# Side-chain preferences of a nanobody designed against a Burkholderiales thioredoxin

The target is a thiol reductase thioredoxin from Burkholderiales, modelled with the sequence: MPSLNSDKKSWWMLCLCAEWCNVCRALRPEFESLATDWPHIRFAWVDVEDEEALVGELEIETFPTLLIGDADEVRFLGPVQPRAQVLARLLAGLTSGDGVALDDSLALAALKAVIQSRG

The starting binder is a nanobody (VHH) with the sequence: QVQLQESGGGLVQPGSSLRLSCAASGFIFEDDNMAWVRQAPGKGPEWVSSIEKDGIIAWYATSVKGRFSISRDNPSKTLYLQMNSLRPEDSAVYYCARLEEGPEGTQRMYRGQGTQVTVSS

A model of the two together, with the target as the first chain:
Amino acid sequence: MPSLNSDKKSWWMLCLCAEWCNVCRALRPEFESLATDWPHIRFAWVDVEDEEALVGELEIETFPTLLIGDADEVRFLGPVQPRAQVLARLLAGLTSGDGVALDDSLALAALKAVIQSRG
Amino acid sequence: QVQLQESGGGLVQPGSSLRLSCAASGFIFEDDNMAWVRQAPGKGPEWVSSIEKDGIIAWYATSVKGRFSISRDNPSKTLYLQMNSLRPEDSAVYYCARLEEGPEGTQRMYRGQGTQVTVSS
Repeated sequence: MPSLNSDKKSWWMLCLCAEWCNVCRALRPEFESLATDWPHIRFAWVDVEDEEALVGELEIETFPTLLIGDADEVRFLGPVQPRAQVLARLLAGLTSGDGVALDDSLALAALKAVIQSRG
Repeated sequence: QVQLQESGGGLVQPGSSLRLSCAASGFIFEDDNMAWVRQAPGKGPEWVSSIEKDGIIAWYATSVKGRFSISRDNPSKTLYLQMNSLRPEDSAVYYCARLEEGPEGTQRMYRGQGTQVTVSS
């Protein structure tokens, strides 16, 4: 990432989903394609039912839900319209703005767990 | 108050068939897609099959495709799962699930209490 300085950790964009969610299944190819537009940001598809150990006590029941941030800070957690252009606009806004970190210890723990497992 | 009551589980031998039923109440059944999910002891939940609100389009996990058939009867507010050629790895608690539309095209799930299916030689 050229816009991130060398002292900052790489951002991750996690798409939290479940296999029963058909709008998630339709989104997944677009999510994977979107990653090629953001080569310095790590994209991960996380099935919360298959990956319960990584998600921990974070309870997500509405899908898709994005979890965005790095190992130190959560920048976004919430359900999103399942379209790649919405994800792209959200990510562009977060990376270019002075967003405030969310105070959500369960979300941070899940983000850390995914980073450690897939990083 | 949403209620989903599964039935039809049991202990069967490999190769057998079972038909699960789910009686739904407390919501407009025909407005929502429905699903079956299963959970074996010590494992996470596994999606099995979903069916569209009008009963015409269905989806299946690869592990059950060709063996299981989902259907629904909207007048009686009942969801079904026909399970053929059962294998020991199909042993699980099977849950009926309502796939509720969330905000802005998202989805969420409400599931019932489950019915036990055990396939053992």

The site consists mostly of loops. It comprises target Glu19, Trp20 and Cys21, the adjoining helical residues Asn22, Val23 and Arg25, and, elsewhere in the chain, Glu49 and the stretches Glu61 to Pro64 and Pro79 to Pro82. The starting binder meets it through CDR3 and the framework, where Pro45 rests against target Glu49 and Trp47 against target Glu19, Trp20 and Arg25.

Numbering is sequential along each chain and follows no antibody scheme. All structures and binding effects are computed rather than measured. Each variant is made from, and compared with, the best design up to that point, called the reference.

## 1. S50G

Binder Ser50, in CDR2, only grazes target Trp20. S50G is predicted to render the binder less potent at binding the target. The variant cannot be placed reliably, so its contacts are unknown. Glycine removes the hydroxyl and frees the backbone, and either change could account for the loss.

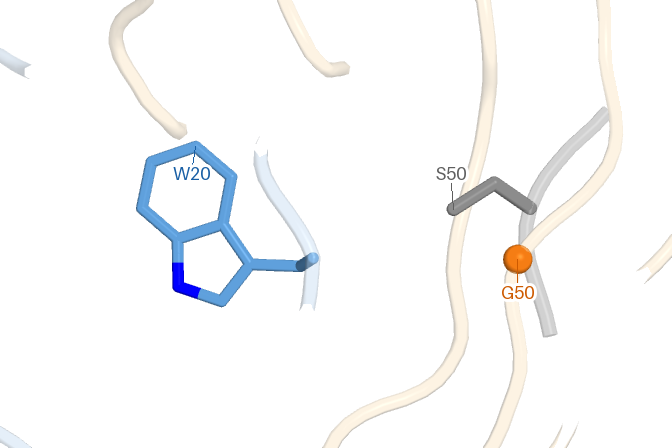
The S50G substitution near target Trp20, with the old side chain in gray, the new one in orange and the target in blue. Only one of the repeated predictions is pictured each time, with dashes for its possible hydrogen bonds; the text counts only contacts that most of the models share.

## 2. Q107L

Binder Gln107, in CDR3, lies against target Cys21 and Val23 and hydrogen-bonds to the side chain and backbone of Asn22, while its own backbone pairs with that of target Phe63. With Q107L, predicted binding weakens sharply, and no dependable complex emerges. Leucine is similar in size but lacks the amide, which suggests that the side-chain hydrogen bonds matter.

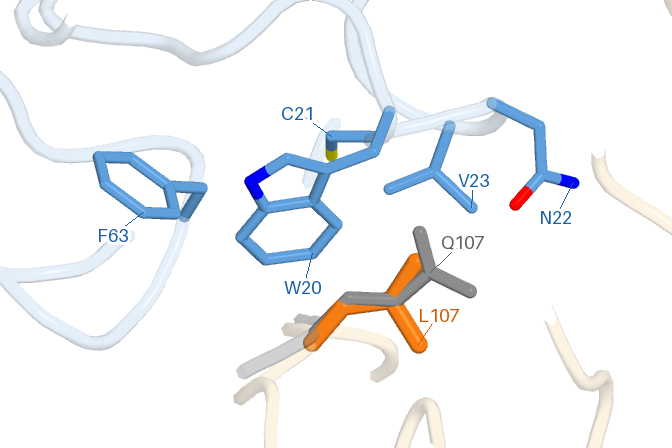
Q107L with target Trp20, Cys21, Asn22, Val23 and Phe63.

## 3. L99F

Binder Leu99, in CDR3, rests against target Trp20. With L99F, the modelled binder appears to bind far less tightly, and its position becomes uncertain. Phenylalanine is also hydrophobic, so the likely difficulty is fitting a larger, flat ring beside the target indole.

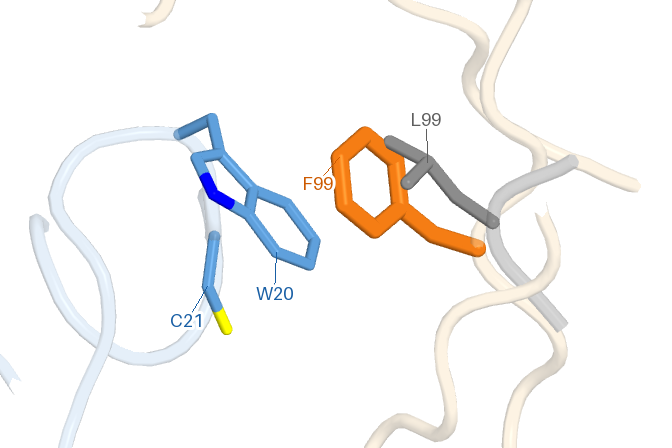
L99F beside target Trp20 and Cys21.

## 4. L99W

Consider L99W, which replaces the same leucine against target Trp20 with tryptophan and is predicted to worsen binding greatly. The new contacts cannot be assigned. As with phenylalanine, a poor fit probably outweighs any opportunity for aromatic stacking.

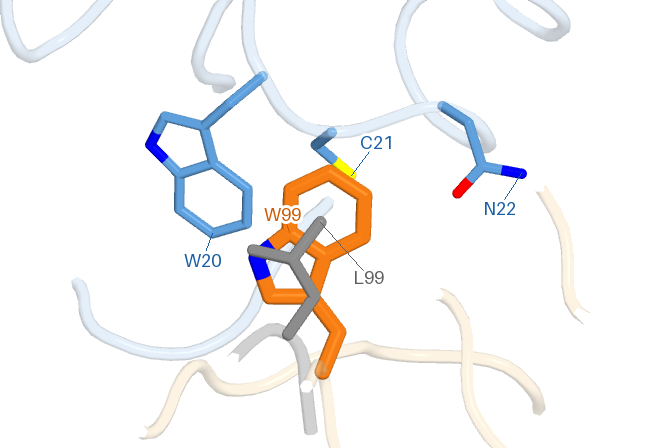
L99W with target Trp20, Cys21 and Asn22.

## 5. T106Y

Binder Thr106, in CDR3, sits against target Thr62 and Phe63. For this binder, T106Y is predicted to be roughly binding-neutral, and the reference keeps threonine. Tyrosine still meets target Thr62 but exchanges Phe63 for Pro79. The position seems to have room for a ring, with the contact gained offsetting the one lost.

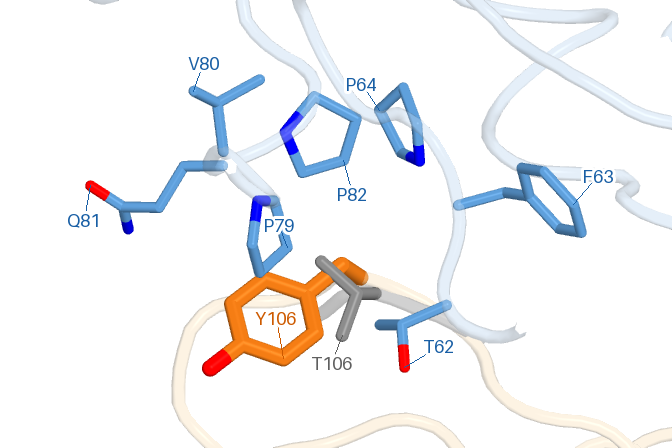
T106Y among target Thr62 to Pro64 and Pro79 to Pro82.

## 6. R108Q

Binder Arg108, in CDR3, forms a salt bridge with target Glu61 and leans on Thr62. R108Q renders the binder neither more nor less potent in the prediction and is not retained. Glutamine loses the salt bridge but stays against target Thr62 and hydrogen-bonds to it, which may compensate.

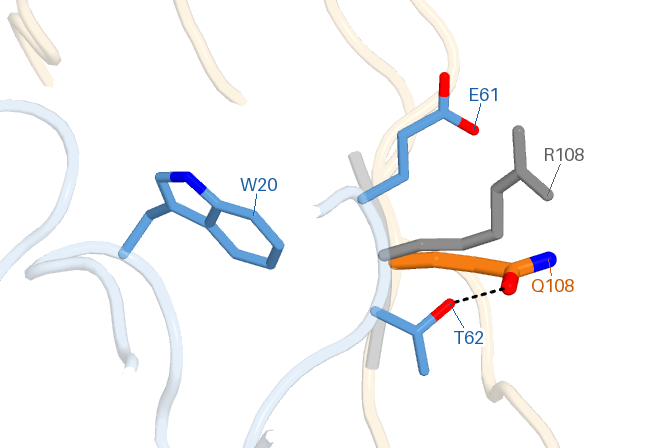
R108Q with target Trp20, Glu61 and Thr62.

## 7. M109V

Binder Met109, in CDR3, lies against target Trp20. With M109V, computed binding weakens, and the arrangement of the complex is unresolved. Valine is shorter and branches near the backbone, so it may fail to reach the surface that methionine covers.

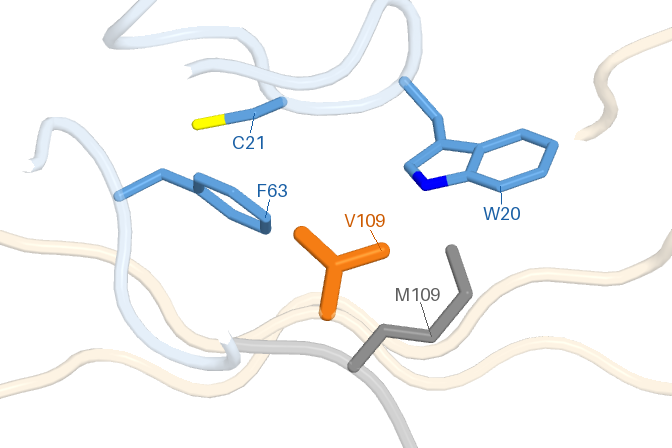
M109V near target Trp20, Cys21 and Phe63.

## 8. Q107Y

Q107Y places an aromatic residue where the binder's glutamine bonds to target Asn22 and Phe63 and touches Cys21 and Val23. With this substitution, the binder is expected to bind far less tightly. No reliable geometry is obtained. Tyrosine can form hydrogen bonds, but like leucine it presumably cannot reproduce those of the slender glutamine amide.

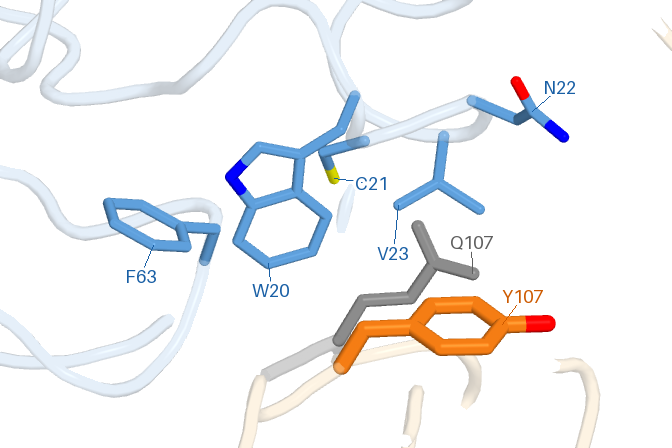
Q107Y with target Trp20 to Val23 and Phe63.

## 9. W59N

Binder Trp59, in CDR2, makes marginal contact with target Arg25. Consider W59N, which tends to leave predicted binding alone and is not carried forward. Asparagine brushes the same arginine just as lightly, suggesting that the large indole contributes little here.

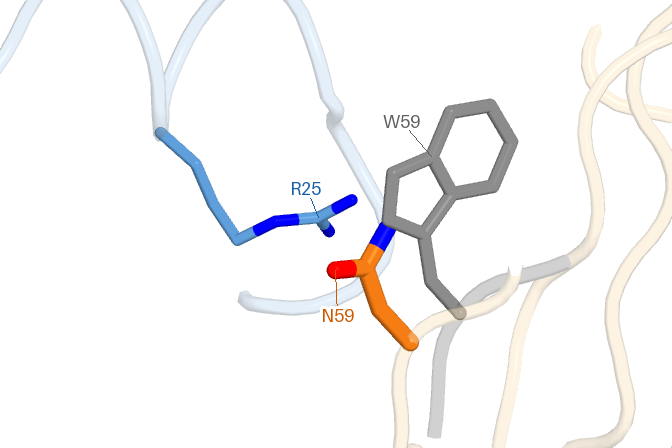
W59N beside target Arg25.

## 10. R108H

R108H replaces the binder arginine that pairs with target Glu61 and touches Thr62. For this binder, the substitution is predicted to hinder binding, and the resulting contacts are uncertain. Histidine is shorter and mostly uncharged, so it may lose the salt bridge without making the alternative hydrogen bond available to glutamine.

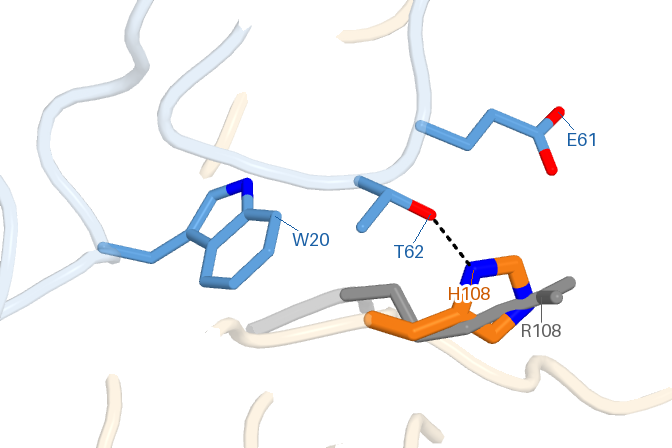
R108H with target Trp20, Glu61 and Thr62.

## 11. W59Y

W59Y puts a smaller aromatic ring where binder Trp59 skims target Arg25. In the model it renders the binder about as potent as before, and the reference is unchanged. Tyrosine also makes only glancing contact with that arginine, consistent with a permissive position at the edge of the interface.

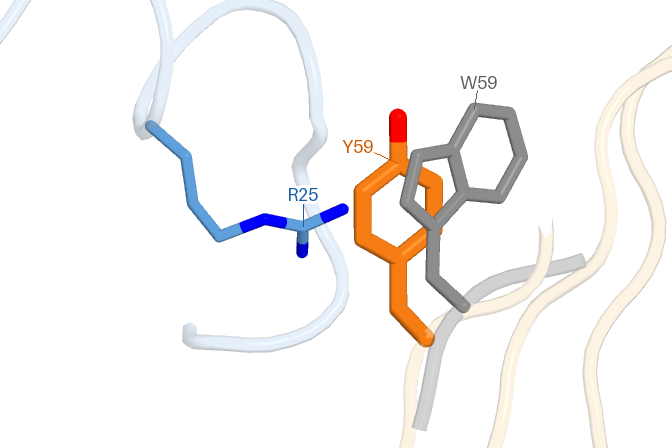
W59Y beside target Arg25.

## 12. M109F

M109F exchanges the binder methionine lying on target Trp20 for an aromatic residue. With this substitution, predicted binding weakens severely, and the binder has no well-defined placement. Taken with the valine result, this suggests that hydrophobicity is insufficient and that a long, flexible, unbranched chain suits the space.

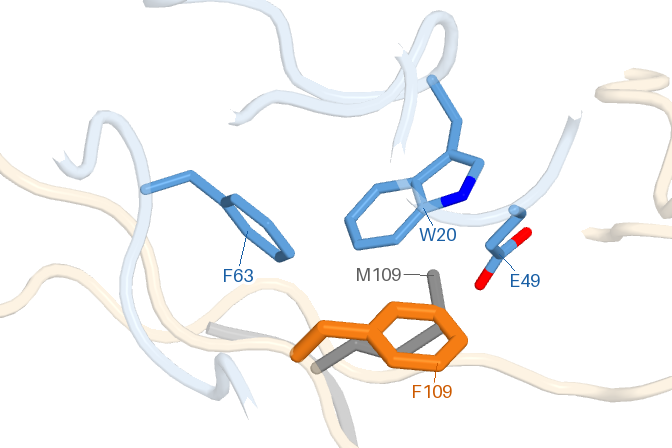
M109F with target Trp20, Glu49 and Phe63.

## 13. E101L

Binder Glu101, in CDR3, has no persistent contact with the target. With E101L, the modelled binder appears to bind more tightly, and this variant becomes the reference.

Leu101 only brushes target Val23, while elsewhere binder Asn33 gains a hydrogen bond to target Asn22. So light a direct contact hardly explains the result. Removing a charge near a nonpolar surface may help, as may a small adjustment of the neighbouring loops.

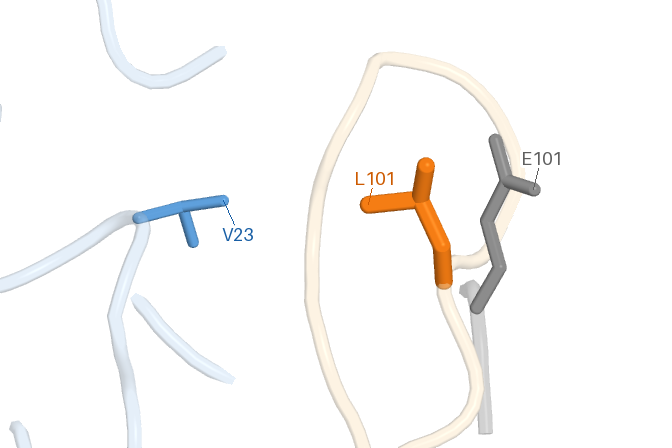
E101L near target Val23.

## 14. M109F in the E101L background

In the new reference, binder Met109 still rests on target Trp20. Consider M109F in this setting, where it is predicted to worsen binding greatly and again yields no trustworthy structure. Leu101 does not rescue it, which points to a local problem of fit at position 109.

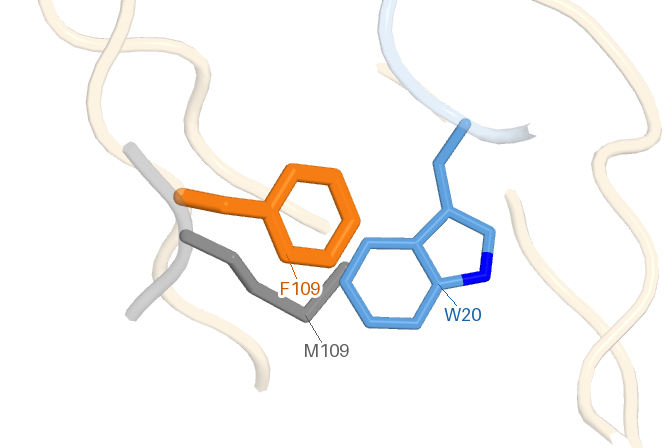
M109F beside target Trp20.

## 15. W59Q

Binder Trp59 now lies against both Asn22 and Arg25 of the target. For this binder, W59Q is computed to be about binding-neutral and is not adopted. Glutamine hydrogen-bonds to target Arg25, and binder Gln107 gains contact with target Trp20. These interactions plausibly balance the lost indole packing.

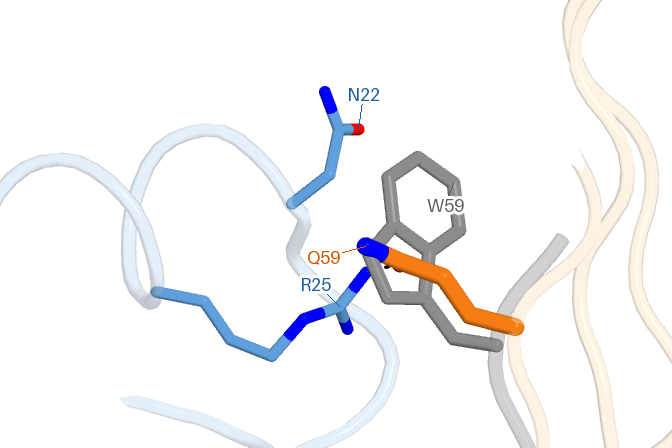
W59Q with target Asn22 and Arg25.

## 16. L99N

L99N puts a polar side chain of similar size in place of the binder leucine against target Trp20. It is predicted to render the binder far less potent, and the complex is too uncertain to inspect. An amide is probably a poor partner for this nonpolar surface. Together with the aromatic variants, this implies that position 99 is sensitive to both polarity and shape.

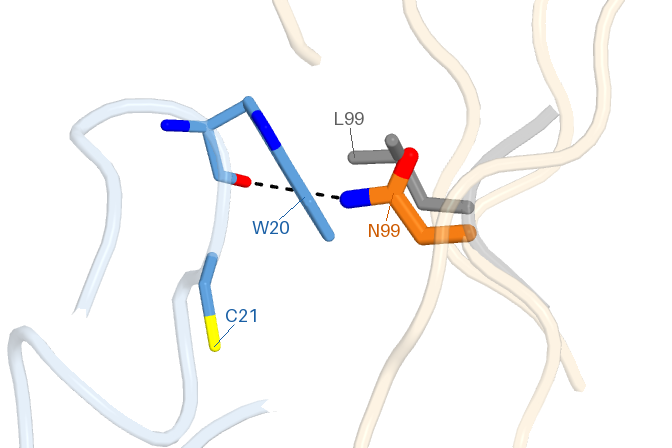
L99N with target Trp20 and Cys21.

## 17. E104L

Binder Glu104, in CDR3, lightly touches target Gln81 and Pro82. With E104L, predicted binding improves greatly, and the reference becomes E101L+E104L.

Leu104 settles against target Pro79. A proline ring offers a nonpolar surface that suits leucine, whereas a carboxylate is costly to withdraw from water. The gain probably comes from replacing a loosely engaged charge with hydrophobic packing.

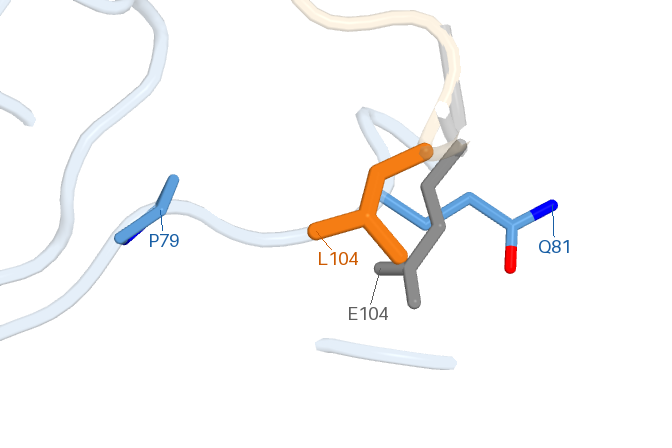
E104L near target Pro79 and Gln81.

## 18. L104V

L104V shortens the binder side chain that rests on target Pro79. With this substitution, the binder is expected to bind less tightly, so leucine stays. Valine contacts target Gln81 instead. Both residues are aliphatic, which suggests that part of leucine's advantage lies in reaching the proline.

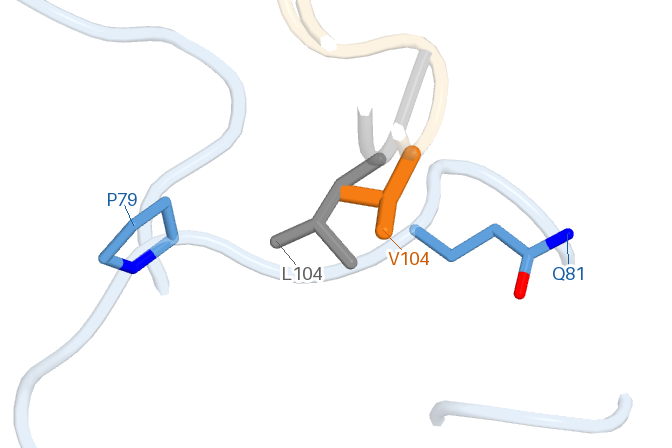
L104V near target Pro79 and Gln81.

## 19. N33D

Binder Asn33, in CDR1, hydrogen-bonds to target Asn22. Consider N33D, which is predicted to improve binding and is carried into the reference.

Aspartate keeps the bond, and binder Ser50 gains its own to target Asn22. Meanwhile, binder Pro45 loses its packing with target Glu49, as does binder Gln107 with target Cys21. The carboxylate may be a stronger acceptor for the target amide, and better hydrogen bonding around Asn22 apparently outweighs those losses.

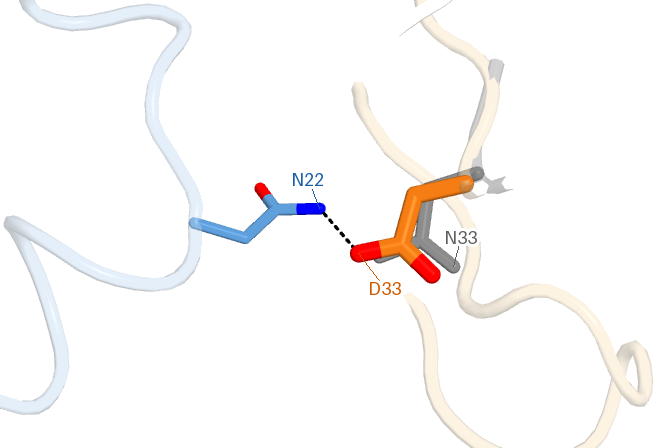
N33D beside target Asn22.

## The resulting design and what the target favors

The best design overall is N33D+E101L+E104L. Its interface is modelled with confidence, and it is predicted to bind far better than the starting nanobody.

Its sequence is: QVQLQESGGGLVQPGSSLRLSCAASGFIFEDDDMAWVRQAPGKGPEWVSSIEKDGIIAWYATSVKGRFSISRDNPSKTLYLQMNSLRPEDSAVYYCARLELGPLGTQRMYRGQGTQVTVSS

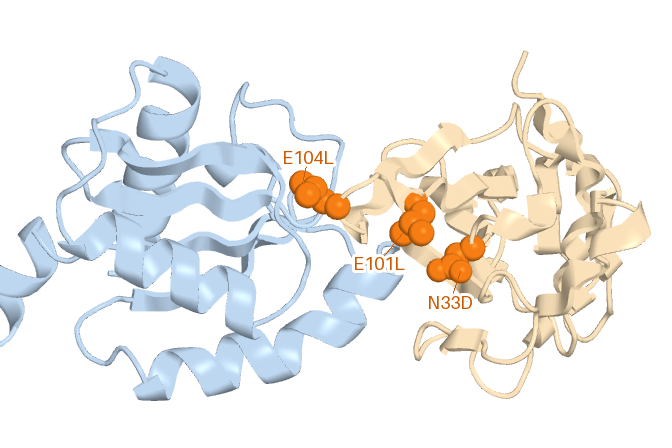
The whole final complex, with the target in pale blue, the binder in pale orange and the side chains of N33D+E101L+E104L as orange spheres.

The predictions favor well-fitted aliphatic side chains against target Trp20, namely leucine at binder position 99 and methionine at 109. Aromatic replacements at either position are strongly disfavored, as is asparagine at 99, and valine at 109 carries a smaller penalty. Framework Trp47 also covers this region, although no variant tests its contribution.

Around target Asn22, they favor hydrogen-bonding partners: glutamine at binder position 107, aspartate at 33 and serine at 50. Leucine or tyrosine at 107 and glycine at 50 are best avoided. Near the nonpolar target residues Val23 and Pro79, leucine is preferred to glutamate at binder positions 101 and 104 respectively. The larger predicted gain is at 104, where valine seems too short.

Binder position 108 appears to need a long polar side chain able to engage target Glu61 or Thr62, a role that arginine or glutamine fills better than histidine. Position 106 accepts threonine or tyrosine, and position 59 accepts tryptophan, tyrosine, asparagine or glutamine, with little change in predicted binding.